User: The target is a DUF6705 domain-containing protein from Bacteroides, possibly just one domain of it: MKTTITTLLFSMLCVLFANSQQIVYRKAAHDLTPFTGTWVGTKDNITYEITFKKGIREVELNDINYTIELVFTSSVKWLKNGILIREFTTNAPKAILEGTVSDSNALLLASVAYYDEEKGYNGEGYFRINAQNLRKAKLYLNSISLGKNRGKMDLPTNMELTKVK

The starting design is a 74-residue minibinder: NIKEIKKQINETFQRIFDLKMVIIYLEYFIKNNPEEYEELIAMLKVAKEELKKAKIKYLKLLIELEEEEEKAEQ

Predicted starting complex, target first:
Amino acid sequence: MKTTITTLLFSMLCVLFANSQQIVYRKAAHDLTPFTGTWVGTKDNITYEITFKKGIREVELNDINYTIELVFTSSVKWLKNGILIREFTTNAPKAILEGTVSDSNALLLASVAYYDEEKGYNGEGYFRINAQNLRKAKLYLNSISLGKNRGKMDLPTNMELTKVK
Amino acid sequence: NIKEIKKQINETFQRIFDLKMVIIYLEYFIKNNPEEYEELIAMLKVAKEELKKAKIKYLKLLIELEEEEEKAEQ
Repeated sequence: MKTTITTLLFSMLCVLFANSQQIVYRKAAHDLTPFTGTWVGTKDNITYEITFKKGIREVELNDINYTIELVFTSSVKWLKNGILIREFTTNAPKAILEGTVSDSNALLLASVAYYDEEKGYNGEGYFRINAQNLRKAKLYLNSISLGKNRGKMDLPTNMELTKVK
Repeated sequence: NIKEIKKQINETFQRIFDLKMVIIYLEYFIKNNPEEYEELIAMLKVAKEELKKAKIKYLKLLIELEEEEEKAEQ
């Protein structure tokens, strides 16, 4: 009797877990393509060339693997008076900037992470494409570093950008 | 030790960002999948609790780094 009950409960649990164990949410709410490409902006005599590509990251939460579609900076160039003073490149999602599209606004990366491992700077913000001119966007960032790095970022707190490729 | 603390800071920051994105996805799916509402709400609560824990861990690691860097300067 106990063995039969255990077998029945196990069978019912297997059915329940088959529906909930590996929920894969791979699609962003909107197409990420509008964000991809190279965006150029200038602030305080520094020109920033920021290149976004599409990427995927898997996130485990309570035994469920979520697939997140995002954009990430494959390249960031810092130019001062036309001279390259810093460059970051990657082939895989690794911030300098990463974000995914807003549910409510297809032209908004509502959660953008700023992460500079070399300098130890962290920040968060958003990236918004202009609905009247899809080649224009604004970047907004706030520093979330503490201590000696408080308020420090190698990207401006806000900047207009123009898509060039 | 400082190198390991910095590594954990980076990993925890990445976890925070990933959880924020998962929450965005779950809120979207709740709106668009009313048949799964109870399951998705339960997962949203888990994600928010994990985010809270990750934020606390991040702050503790930043404090730990500051303390270890001060010791290394002596």

Where do they meet?

Advisor: The binder's first helix lies across target strands bearing Val59, Tyr66, Ile68, Ala113 and Tyr115. Its second helix reaches target Leu61 and the loop around Leu146. All structures and binding changes here are computed, not measured.

User: Binder Phe13 rests against target Ala113, Tyr115, Asn122 and Ile144. What does F13W do to the parent, the best design so far?

Advisor: The mutant is predicted to bind more weakly. It has no reliable pose, but the larger indole may not fit the space that holds a phenyl ring.

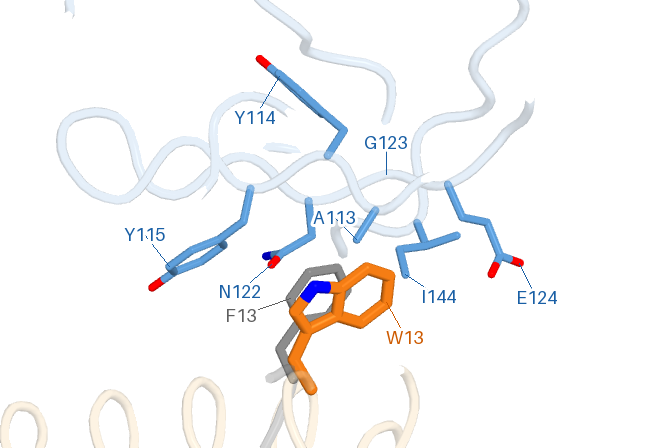
F13W near target Ala113, Tyr115, Asn122 and Ile144, with the old side chain gray, the new one orange and target residues blue. Dashes in these pictures mark polar contacts in a single prediction; the description keeps to bonds found in a majority of the models.

User: Binder Tyr28 lies against target Ala29 and Asp103. What about Y28M?

Advisor: The predicted effect is negative. The docking is uncertain; flexible methionine may be a poor replacement for a flat ring against these loops.

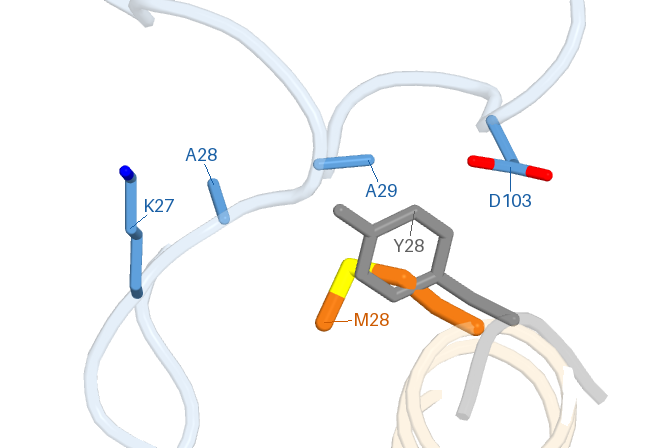
Y28M near target Ala29 and Asp103.

User: Back at binder Phe13, beside target Ala113 and Ile144, how does F13D fare?

Advisor: It is far inferior by the score. No trustworthy pose emerges, but aspartate likely sacrifices packing and puts a charge on a largely nonpolar patch. Phenylalanine seems to suit it in both size and chemistry.

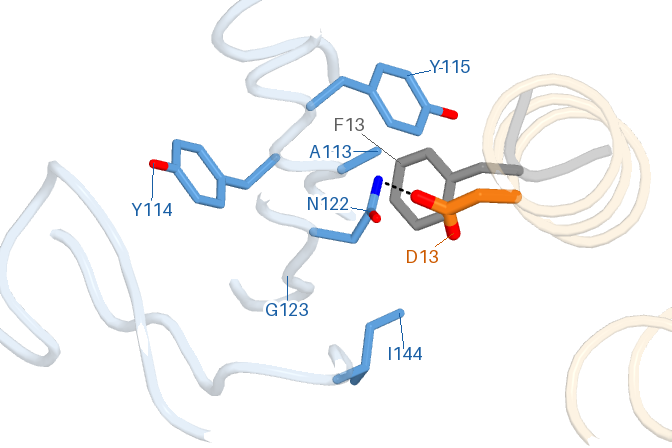
F13D near target Ala113, Tyr115 and Ile144.

User: Binder Lys31 forms a salt bridge with target Asp103. What happens with K31D?

Advisor: Predicted binding is weaker. Asp31 holds no stable contact, and binder Met43 loses target Leu61. The charge reversal probably turns attraction to Asp103 into repulsion.

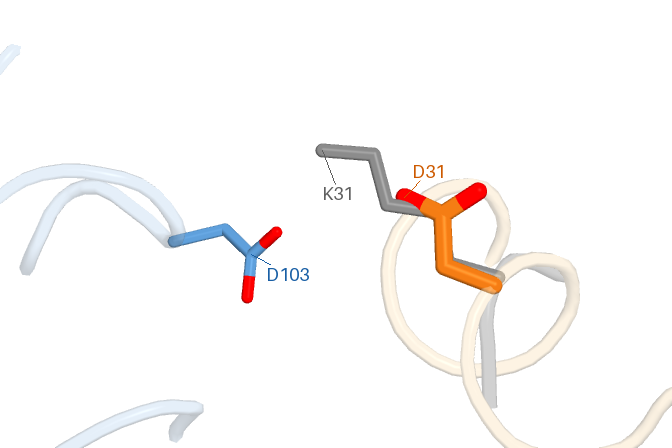
K31D near target Asp103.

User: Binder Phe29 only grazes target Lys27. And F29Q?

Advisor: The predicted effect is neutral, so the parent stays. Gln29 makes no lasting contact. Binder Leu19 gains target Leu61, while binder Asn10 loses a hydrogen bond and binder Tyr25 some packing. The ring apparently contributes little.

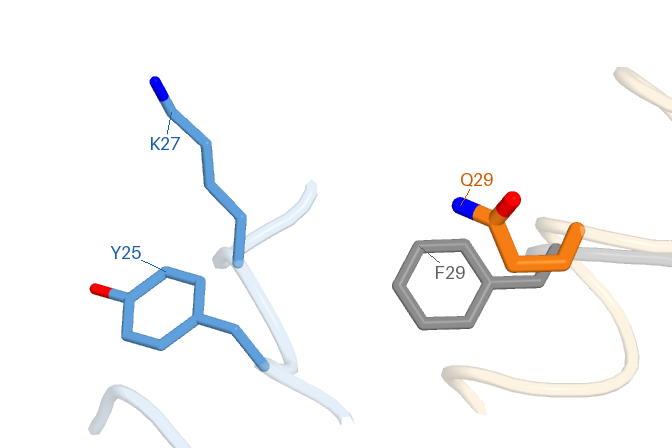
F29Q near target Tyr25 and Lys27.

User: Binder Met21 nestles against target Ile68, Leu70 and Thr100. What does M21D do?

Advisor: This mutant is inferior by the score. Its placement is unreliable, but a short, charged side chain is probably costly to bury against these mostly nonpolar residues.

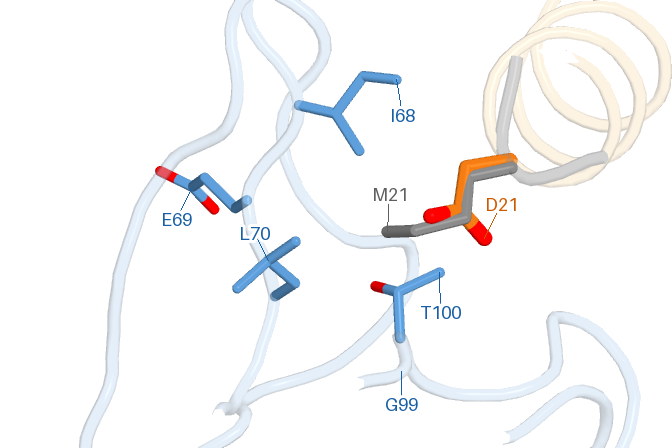
M21D near target Ile68, Leu70 and Thr100.

User: Binder Phe17 covers target Glu98, Gly99 and Ala113. How about F17L?

Advisor: Weaker binding is predicted. Leu17 keeps target Ala113 and gains Tyr115, but leaves Glu98 and Gly99. Binder Met21 picks up that glutamate, and binder Met43 loses target Leu61. A broad ring may cover this surface better than leucine.

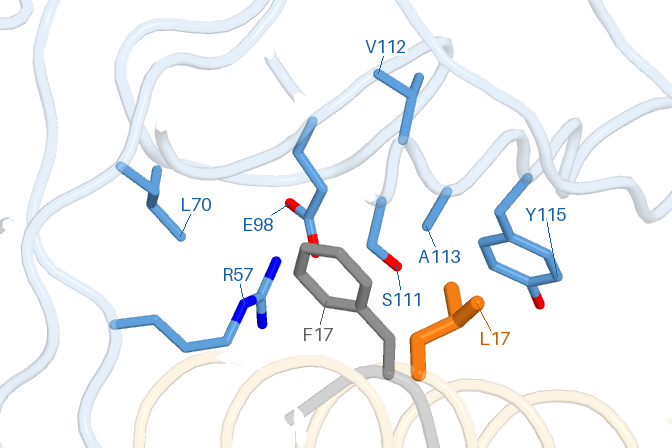
F17L near target Glu98, Ala113 and Tyr115.

User: Binder Arg15 hydrogen-bonds to the backbone of target Glu60. What comes of R15F?

Advisor: The substitution has a negative predicted effect. The pose is in doubt, but a phenyl ring cannot donate that hydrogen bond, which may explain it.

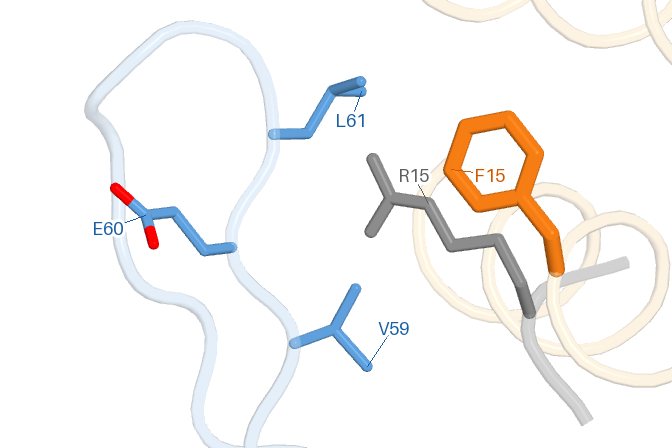
R15F near target Val59, Glu60 and Leu61.

User: Binder Glu36 sits in a loop, without persistent target contact. What about E36D?

Advisor: By the score, it is inferior. Asp36 has no stable contact either, so the contacts do not explain the result.

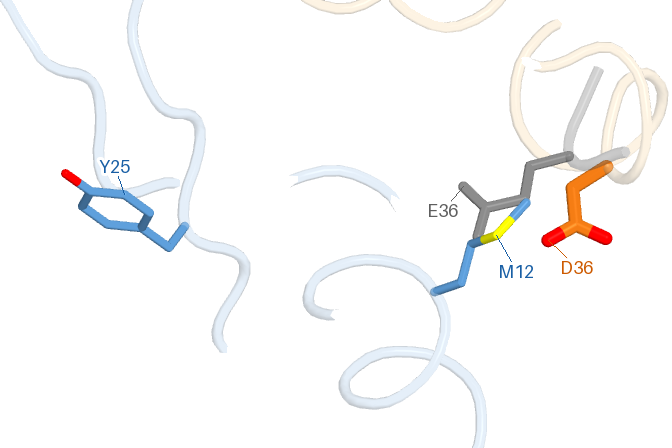
E36D with target Met12 and Tyr25.

User: Binder Lys20 pairs with target Glu124 in a salt bridge. How does K20Y do?

Advisor: It is expected to bind more weakly. The complex cannot be modelled with confidence, though losing the positive charge opposite Glu124 is a plausible cause.

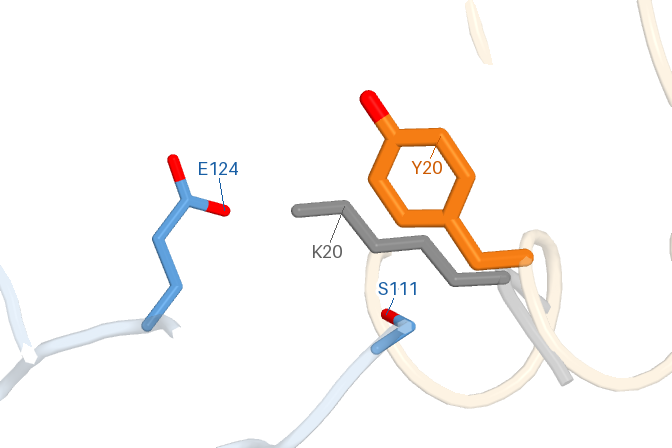
K20Y near target Ser111 and Glu124.

User: Binder Leu26 leans on target Tyr66. And L26K?

Advisor: The predicted effect is negative, with no dependable pose. Lysine probably offers the aromatic ring a poorer packing surface and brings an unpaired charge.

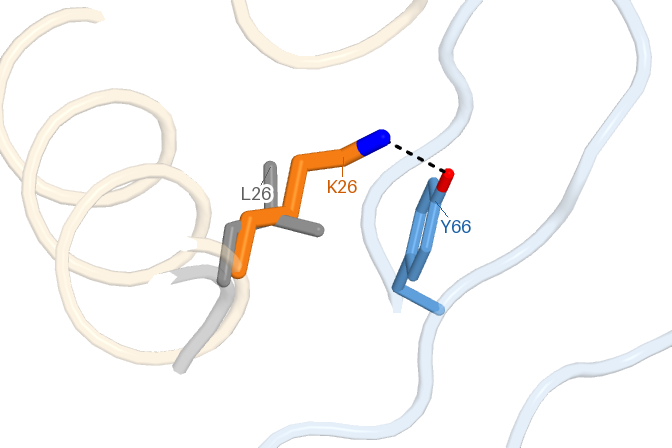
L26K near target Tyr66.

User: In the second helix, binder Ala47 touches target Leu61. What does A47I do?

Advisor: The mutant is predicted to bind more weakly. Its arrangement is uncertain, but branched isoleucine may crowd a spot where a methyl group fits.

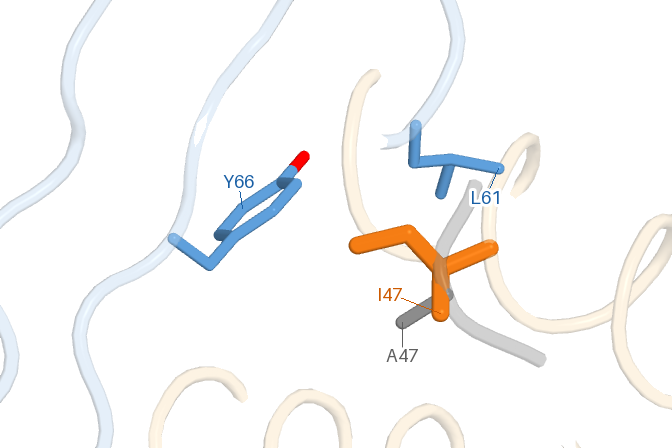
A47I near target Leu61 and Tyr66.

User: Binder Leu62 sits against target Leu146. What happens with L62Q?

Advisor: It is superior by the score and becomes the parent. Gln62 keeps target Leu146, hydrogen-bonds to its backbone and also touches Ser145. Binder Tyr58 gains a hydrogen bond to the backbone of target Ile144, and binder Ile24 and Tyr25 reach target Thr100, although binder Asn10 loses its hydrogen bond to target Tyr115. The amide likely helps by pairing with exposed loop backbone, which leucine's side chain cannot do.

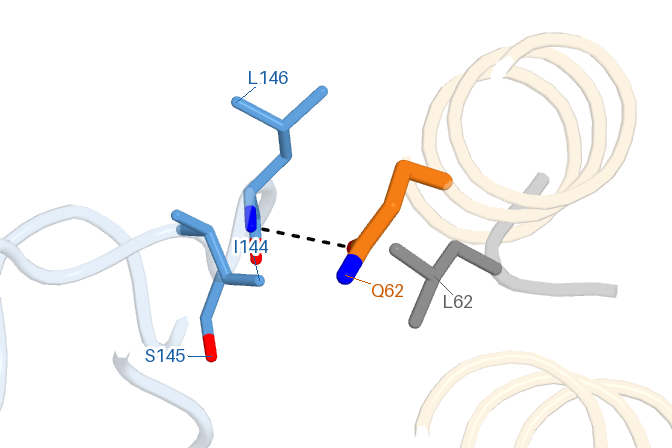
L62Q near target Ile144, Ser145 and Leu146.

User: Binder Leu59 has no regular contact with the target. What does L59A do to this parent?

Advisor: Predicted binding is essentially unchanged, and the substitution is not kept. Ala59 also stays clear, so the position probably matters little, though binder Tyr25 and Tyr58 each lose a hydrogen bond to target backbone.

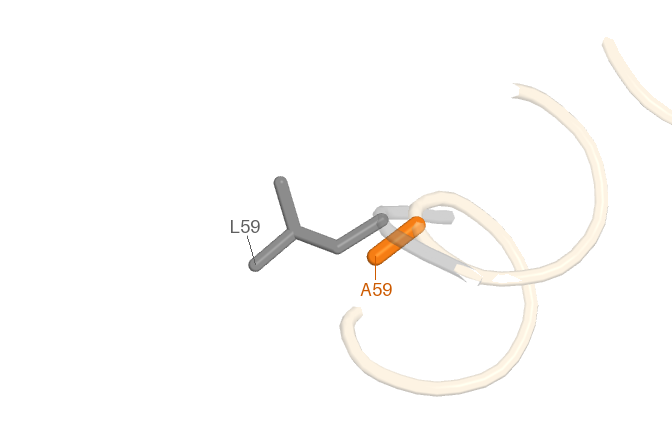
L59A, with no target residue close enough to draw.

User: In this parent, binder Met21 touches target Arg57, Ile68, Leu70 and Thr100. How about M21Y?

Advisor: The mutant is predicted to bind much more tightly and becomes the parent, retaining Gln62. Tyr21 gives up target Arg57, keeps the other three, and adds Gly99 and Glu98, hydrogen-bonding to the latter. Binder Leu19 and Lys20 gain packing, while binder Val22 and Tyr25 lose some. The ring probably fills the nonpolar patch while its hydroxyl reaches the polar rim, a combination aspartate cannot offer.

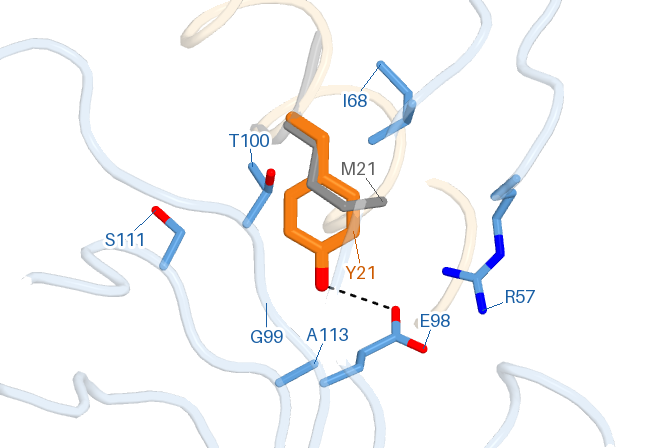
M21Y near target Ile68, Glu98, Gly99 and Thr100.

User: Binder Val46 contacts target Leu61. And V46I?

Advisor: The score rates the two about equal, so the parent stands. Ile46 keeps target Leu61 and adds Asn62, but that extra contact apparently brings little.

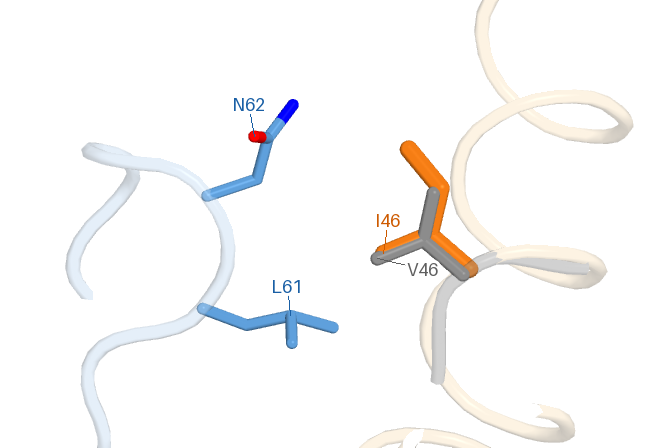
V46I near target Leu61 and Asn62.

User: Which design is best overall?

Advisor: The one carrying L62Q and M21Y, which has a confidently modelled interface and is predicted to bind far more tightly than the start: NIKEIKKQINETFQRIFDLKYVIIYLEYFIKNNPEEYEELIAMLKVAKEELKKAKIKYLKLQIELEEEEEKAEQ

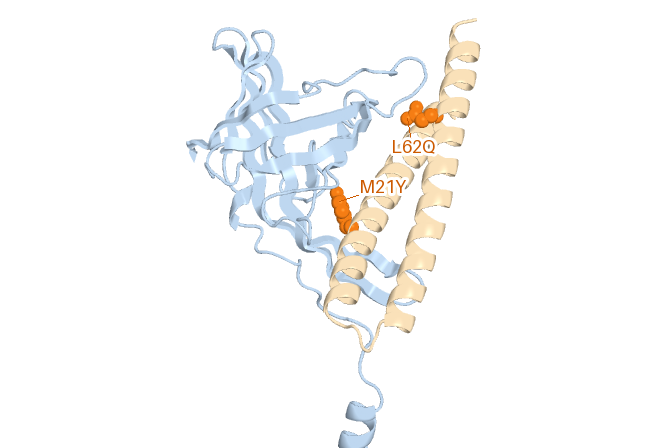
The whole final complex, with the target pale blue, the binder pale orange and side chains that differ from the start as orange spheres.

User: What does this target want from a binder?

Advisor: The predictions favor aromatic rings along the first helix: binder Phe13 and Phe17 around target Ala113, binder Tyr21 spanning target Ile68, Leu70 and Glu98, and binder Tyr28 by target Ala29. They also favor nonpolar Leu26 on the binder against target Tyr66, and small Ala47 near target Leu61.

Around that packing, they favor binder Lys20 and Lys31 opposite target Glu124 and Asp103, with binder Arg15 and Gln62 hydrogen-bonding to the backbone of target Glu60 and Leu146. Binder positions 29, 46 and 59 tolerate the substitutions tried.

The predictions argue against charges at binder positions 13, 21 and 26, extra bulk at 13 and 47, removing the rings at 17 and 28, shortening Glu36, and giving up the basic side chains at 15, 20 and 31.